Antibody Fv designs against nucleoid-associated protein F4048_01025

The target was nucleoid-associated protein F4048_01025 from Gammaproteobacteria, whose residues appear without a prefix: MKKINDLGDFLGQAQQMQAHMQQLQSEITKTEVVGESGAGLVRLTMNGAHEVLKVSVDPSLMNPEESEILEELIAAAANDAARRVEAAHQKKMSEMAGGLGGLGGLARKLSG

The starting Fv, with its heavy (H:) and light (L:) chains each numbered sequentially, was: VH: EVQLVESGGGLVQPDGSLRLSCAVSGYIKSKAIQDNWIRQTPGKGLEWVASVFLPTKLNYNPSVKGRITISRDGSKNTFYLQMNSLRAEDTAVYYCAKMNVLPSPAYFDVWGQGTLVTVSS VL: DIQLTQSPSSLSASVGDRVTITCRASKSVSRYGSDYLNWYQQKPGRAPKLLIYAASSLQSGVPSRFSGSGSGTDFTLTISSLQPEDFATYYCQQSRAYPLTFGQGTKVEIK

Backbone model:
Amino acid sequence: MKKINDLGDFLGQAQQMQAHMQQLQSEITKTEVVGESGAGLVRLTMNGAHEVLKVSVDPSLMNPEESEILEELIAAAANDAARRVEAAHQKKMSEMAGGLGGLGGLARKLSG
Amino acid sequence: EVQLVESGGGLVQPDGSLRLSCAVSGYIKSKAIQDNWIRQTPGKGLEWVASVFLPTKLNYNPSVKGRITISRDGSKNTFYLQMNSLRAEDTAVYYCAKMNVLPSPAYFDVWGQGTLVTVSS
Amino acid sequence: DIQLTQSPSSLSASVGDRVTITCRASKSVSRYGSDYLNWYQQKPGRAPKLLIYAASSLQSGVPSRFSGSGSGTDFTLTISSLQPEDFATYYCQQSRAYPLTFGQGTKVEIK
């Protein structure tokens, strides 16, 4: 009887943690970063789902003679944004690992 | 590999003029490169002087405002620093350097070995 | 203008010593979560050479004994075990805003 109540409590806490993890994952996906290249002449906004939301291009790049340079800078800004997304993901996962430490202790207690 | 060689330095009188050249050799894969001049003195250390990236993107240190012009000659793979109304404080070793502007942040990737400009009294 | 102040201006050290150089900016050099601060090494009679970019990223070909840290306005270059070829002058440089600026340099000499 006592063991059944302990298992029910653990499962309830695990379900609440699952919902919390799903909410955090949604927040990570919505987080926006700005990648840049060309010393700021190109900026690109990307979210945690790696969707490009906006590209800003300085007017000095908007002519046919500069098209190859512009293409390089857009690619670089996208790559920079992707690196910043990955950094933001790692930061959020690190924060979640710290919060999970308490549940890890509970899980070991139930398994032991 | 990319190499930069400065030329045109020397002794010049106050209010005189000099034109420095930076000859560029070797393969440059990216066109996203800013050309720069940086000068160095014992008293002020390293000081960025001027840069050019696009024909419409020229930048100058306020300390050289109106006296110095950077330009680029793509047909000769060379860029220049025209220096006018020279003063004693312009005495320095002048480096040409290329800044890679693809990454964020940008940094000076390749440097020449420098050319000495001396403005005598 | 963003002024960069290095400390110390010079130091004497022995081979094997741990060396720490600081760079303080008058305004933040951060943008979009990155620090626009670079470190260069210059030996006498030679042009500067890039060591560290973006505060902490090691340039290709630079020995791992060099490391950078800090953010915003306060940055540190560390040489974990000084080698004979590391006696040089070190400069920080910011590319956050024009005019581009350098620190005044830190000379590392043999004790």

All structures and binding outcomes described here came from computational prediction, and none was measured.

The first design, H:A32L/L:R31D/L:R96G, was expected to bind far more weakly than the starting Fv. Originally, the H:A32 backbone hydrogen-bonded to E72, L:R31 formed a salt bridge with E36, and L:R96 had no consistent contact. Aspartate may have repelled E36, but the variant could not be placed reliably, so the cause stayed uncertain.

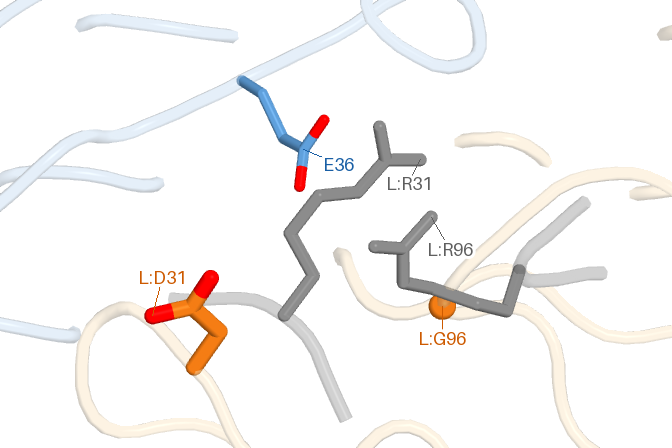
L:R31D and L:R96G are shown with E36, with old side chains gray, new ones orange and target residues blue. Dashes in these pictures mark polar contacts in a single prediction; the description keeps to bonds found in a majority of the models.

In the model, H:K29N/H:S104N appeared to leave binding about the same, and the starting Fv remained the current lead. Position H:29 only grazed E72 with either side chain. H:N104 still lay against E36 and exchanged serine's hydrogen bond to R84 for one to D80, plausibly an even trade.

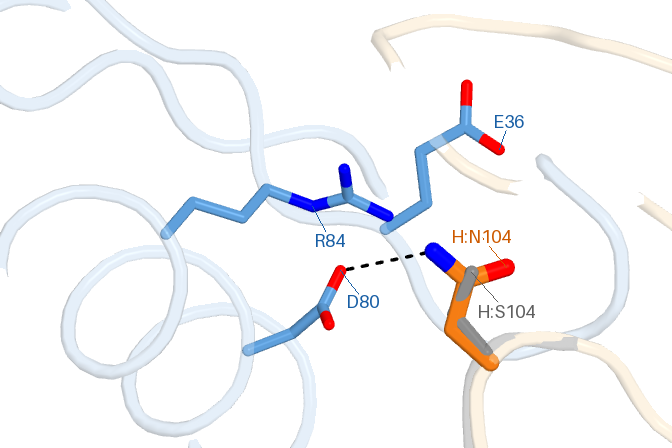
H:S104N is shown with E36, D80 and R84.

With H:S104Q/L:S34Q introduced, predicted affinity held steady, and neither substitution was kept. Both serines had hydrogen-bonded to R84. In their place, H:Q104 rested against E36 and S37, and L:Q34 against R84, suggesting that these sites tolerated larger neutral side chains.

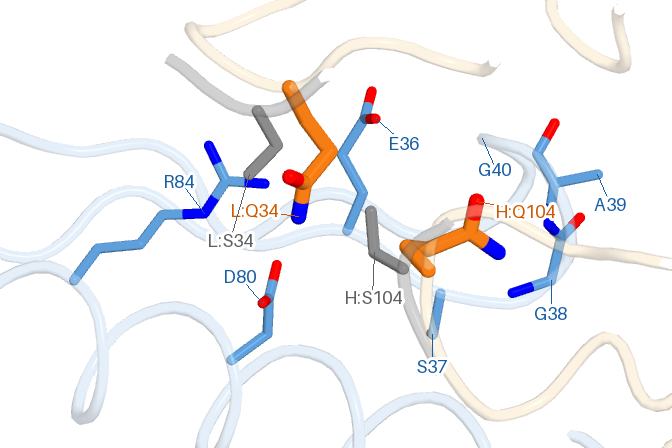
H:S104Q and L:S34Q are shown with E36, S37, D80 and R84.

The predicted outcome of H:F53L/L:S34R was a gain in binding, making this the current lead. Where serine had hydrogen-bonded to R84, L:R34 reached the V34 backbone and formed salt bridges with E36 and D80. These probably outweighed its closeness to the positive R84 and the loss of the L:R31 salt bridge. H:L53 kept only I69 from phenylalanine's contacts with L41, I69 and L73, though neither substitution was tested alone.

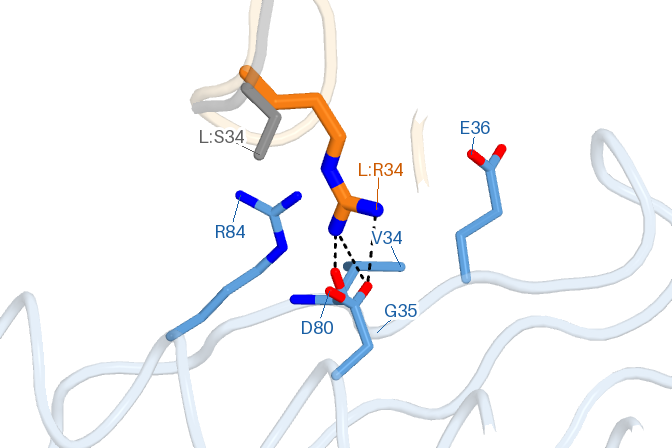
L:S34R is shown with V34, E36, D80 and R84.

Introducing H:P103T/L:G33S gave an improvement in modelled binding, and both were carried forward. Before and after, H:103 had no lasting contact and L:33 only brushed R84. Elsewhere, H:A32 replaced H:L102 in packing against E72, and H:L53 drew away from I69. The contacts did not explain the gain, which may have reflected altered loop shape.

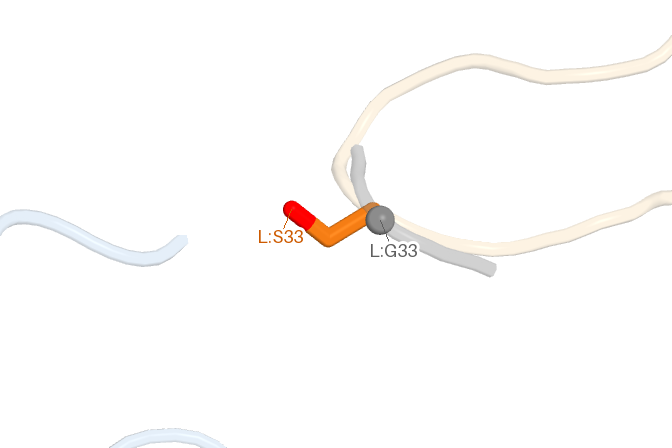
L:G33S is shown, with no target residue near enough to be drawn.

Once H:S104R/L:R34N was added, binding was expected to decrease sharply relative to the current lead. H:R104 took over the bonds from L:R34 to V34 and D80 and formed a salt bridge with E36, while L:N34 hydrogen-bonded to R84. Similar partners thus did not guarantee a similar result. Arginine may have fitted poorly beside R84 when it came from the heavy chain.

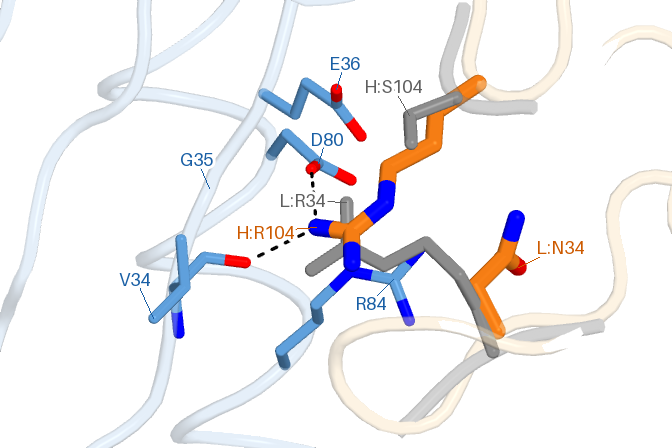
H:S104R and L:R34N are shown with V34, E36, D80 and R84.

In the model, H:S30K/L:S95N/L:L100F appeared to leave the Fv better at binding, and this design became the current lead. H:K30 lay against E72 in place of serine's hydrogen bond, and its charge may have suited that acidic helix even without a salt bridge. Neither light-chain position contacted the target consistently, so any contribution from them was presumably indirect.

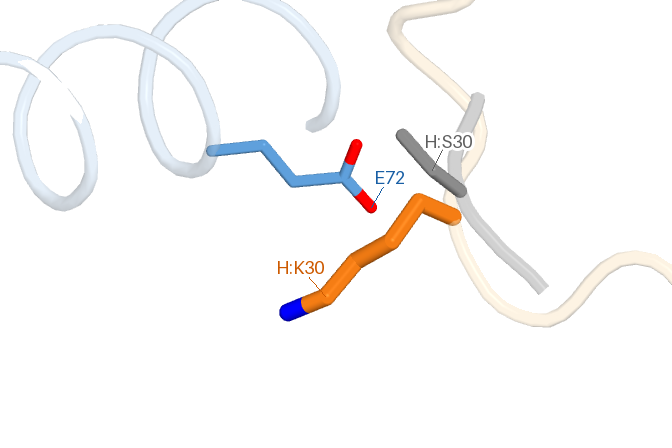
H:S30K is shown with E72.

With H:L54F/L:Y36W introduced, computed affinity fell. H:F54 met the same residues as leucine: S60, L61, E66 and I69. L:W36 added contact with A39 but lost tyrosine's hydrogen bond to E36, and H:S104 lost its bonds to E36 and R84. Extra aromatic bulk apparently did not repay those polar losses.

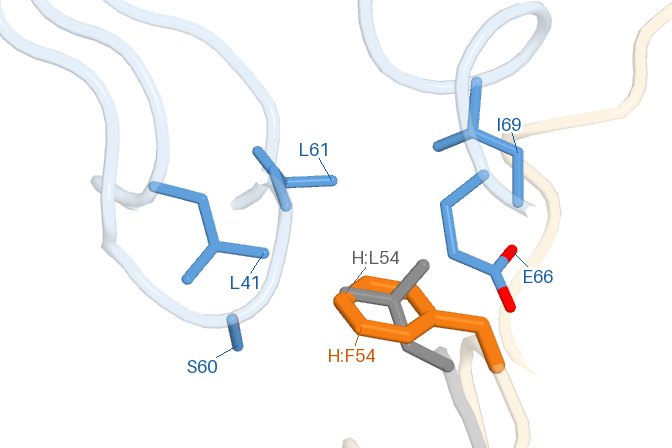
H:L54F is shown with S60, L61, E66 and I69.

The predicted outcome of H:L53R/L:Y32E was a large loss of binding. L:E32 kept tyrosine's contact with V34 and formed a salt bridge with R43. H:R53 pressed against L41, which leucine had only skimmed. Placing a charge against that hydrophobic residue, or removing the ring from R43, may have cost more than the salt bridge returned.

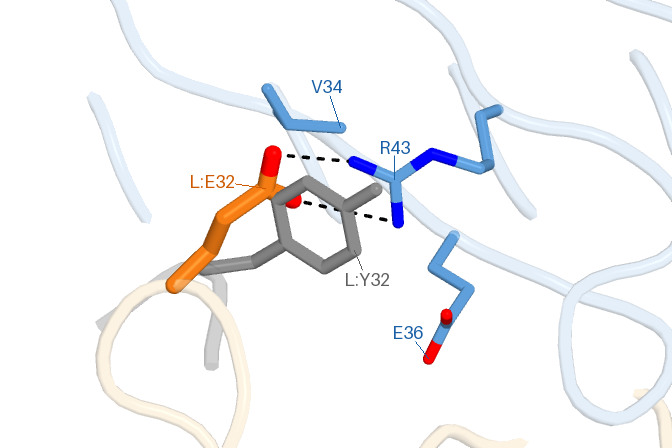
L:Y32E is shown with V34, E36 and R43.

Introducing H:K30R/H:L53M/H:V101F brought a decline in predicted binding. H:R30 stayed against E72, H:M53 made firmer contact with I69, and H:F101 kept the backbone hydrogen bond to G38 while extending to A39 and L41. These added contacts offered no clear reason for the decline.

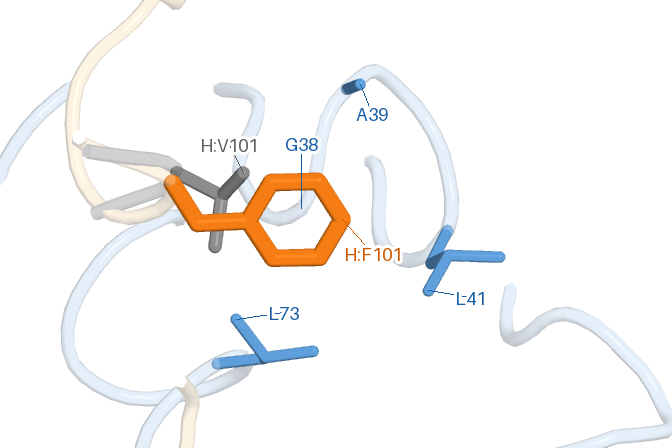
H:V101F is shown with G38, A39, L41 and L73.

With H:L54M/L:S33N/L:R34G in place, binding was expected to decrease relative to the current lead. H:M54 lost leucine's contact with S60, and L:33 remained at the fringe of R84. Glycine at L:34 gave up the D80 salt bridge and the V34 hydrogen bond, a plausible but unisolated cause.

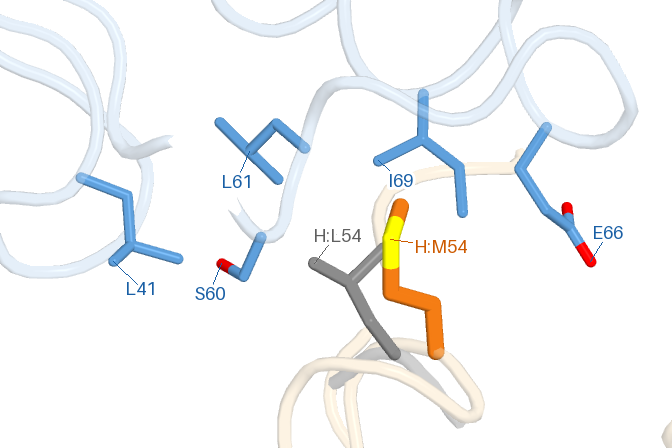
H:L54M is shown with S60, L61, E66 and I69.

In the model, H:K31T/H:L54D/L:Y32R appeared to leave the Fv much worse at binding. H:T31 preserved lysine's contacts and added a hydrogen bond to E68. H:D54, however, lost S60, L61 and I69 and touched only the acidic E66, while L:R32 sat close to R43. Lost hydrophobic contact and repulsion at both sites were likely contributors.

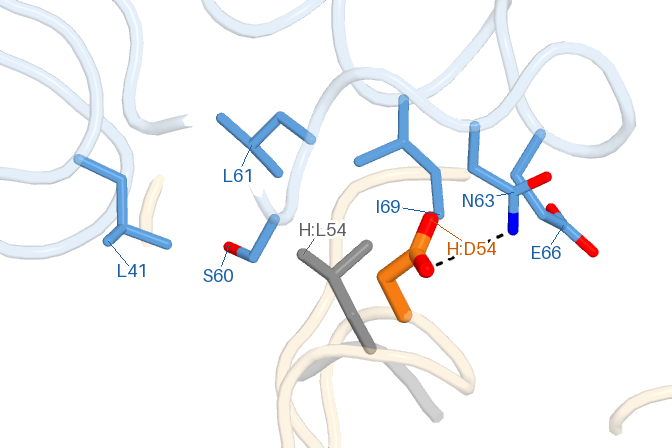
H:L54D is shown with S60, L61, E66 and I69.

With H:L53V/H:S104K/L:Y32S introduced, predicted affinity fell steeply. The substitutions shortened a marginal contact residue at H:53, replaced the serine that bonded to E36, and removed the ring lying on V34 and R43. No reliable bound arrangement emerged, so the new contacts could not be assessed.

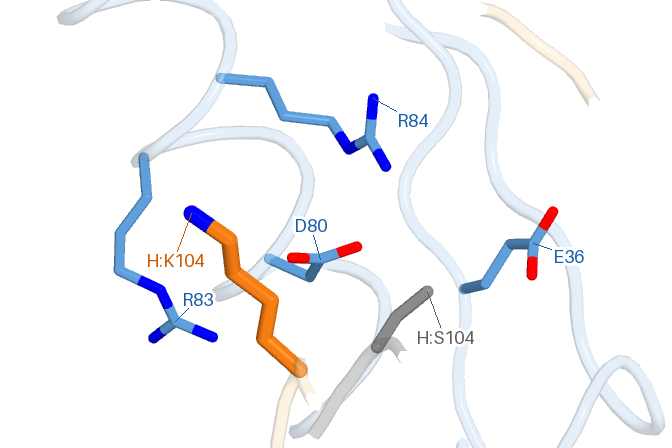
H:S104K is shown with E36, D80, R83 and R84.

The computed outcome of H:K31R/L:R34Y was a large loss of binding. H:R31 gained a salt bridge with E68 and kept the backbone bond to E72. L:Y34 still leaned on R84 but no longer bonded to V34 or D80, again suggesting that arginine suited this position.

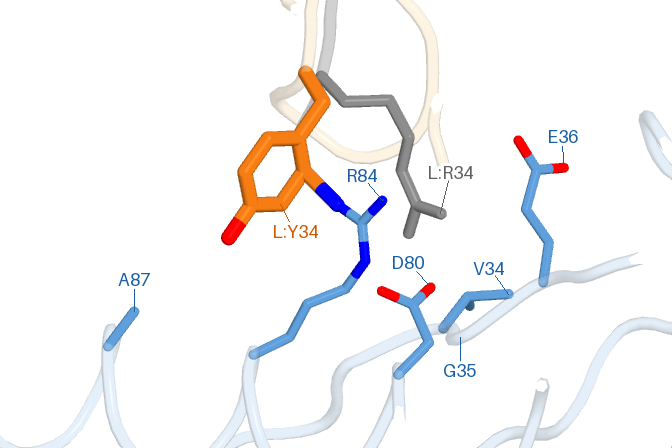
L:R34Y is shown with V34, E36, D80 and R84.

Introducing H:K30R/H:A32P produced a decline in modelled binding. H:R30 left E72 for a salt bridge with E68. H:P32 nestled against I69, E72 and L73, but the backbone hydrogen bonds from H:31 and H:32 to E72 disappeared. Proline has no amide hydrogen to donate, which probably undermined the loop's hold on that carboxylate.

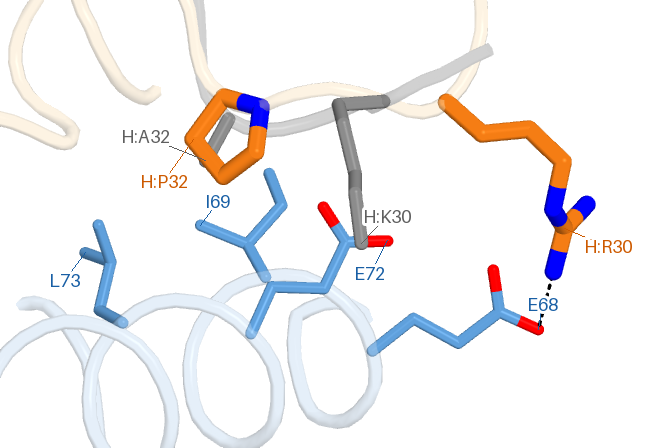
H:A32P and H:K30R are shown with E68, I69, E72 and L73.

The best design overall was the seventh, which carried H:S30K/H:F53L/H:P103T/L:G33S/L:S34R/L:S95N/L:L100F and was predicted to bind far better than the starting Fv, with a confidently modelled interface. Its sequence was: VH: EVQLVESGGGLVQPDGSLRLSCAVSGYIKKKAIQDNWIRQTPGKGLEWVASVLLPTKLNYNPSVKGRITISRDGSKNTFYLQMNSLRAEDTAVYYCAKMNVLTSPAYFDVWGQGTLVTVSS VL: DIQLTQSPSSLSASVGDRVTITCRASKSVSRYSRDYLNWYQQKPGRAPKLLIYAASSLQSGVPSRFSGSGSGTDFTLTISSLQPEDFATYYCQQNRAYPFTFGQGTKVEIK

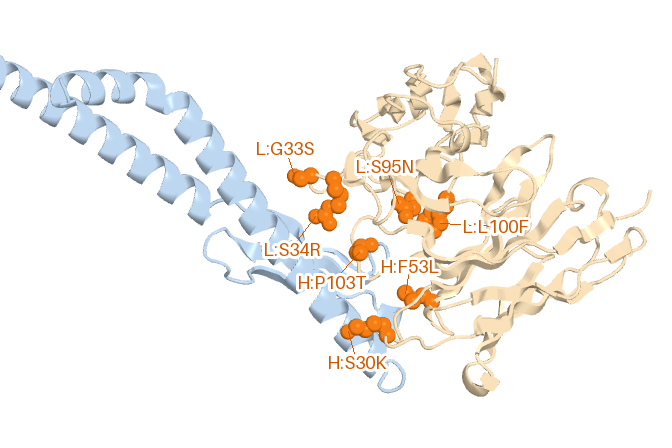
The final complex is shown with the target pale blue, the binder pale orange and side chains that differ from the start as orange spheres.

Because substitutions always came in groups, preferences at single positions remained inferences. Around V34, E36, D80 and R84, the predictions favored arginine at L:34 to reach D80 and the V34 backbone, with L:Y36 and a neutral polar residue such as H:S104 engaging E36. They also favored tyrosine at L:32 against V34 and R43. At E72 they favored lysine at H:30 and available backbone amides at H:31 and H:32. Leucine at H:54 suited the patch around L61 and I69, while H:K57 on L41 and S60, H:V101 on G38 and H:L102 on A76 completed the interface.

The predictions disfavored designs with a charge at H:53, H:54 or L:32, a basic residue at H:104, proline at H:32, or a replacement for L:R34. An extra salt bridge or larger side chain generally did not help predicted binding when established hydrogen bonds or hydrophobic contacts were lost alongside it.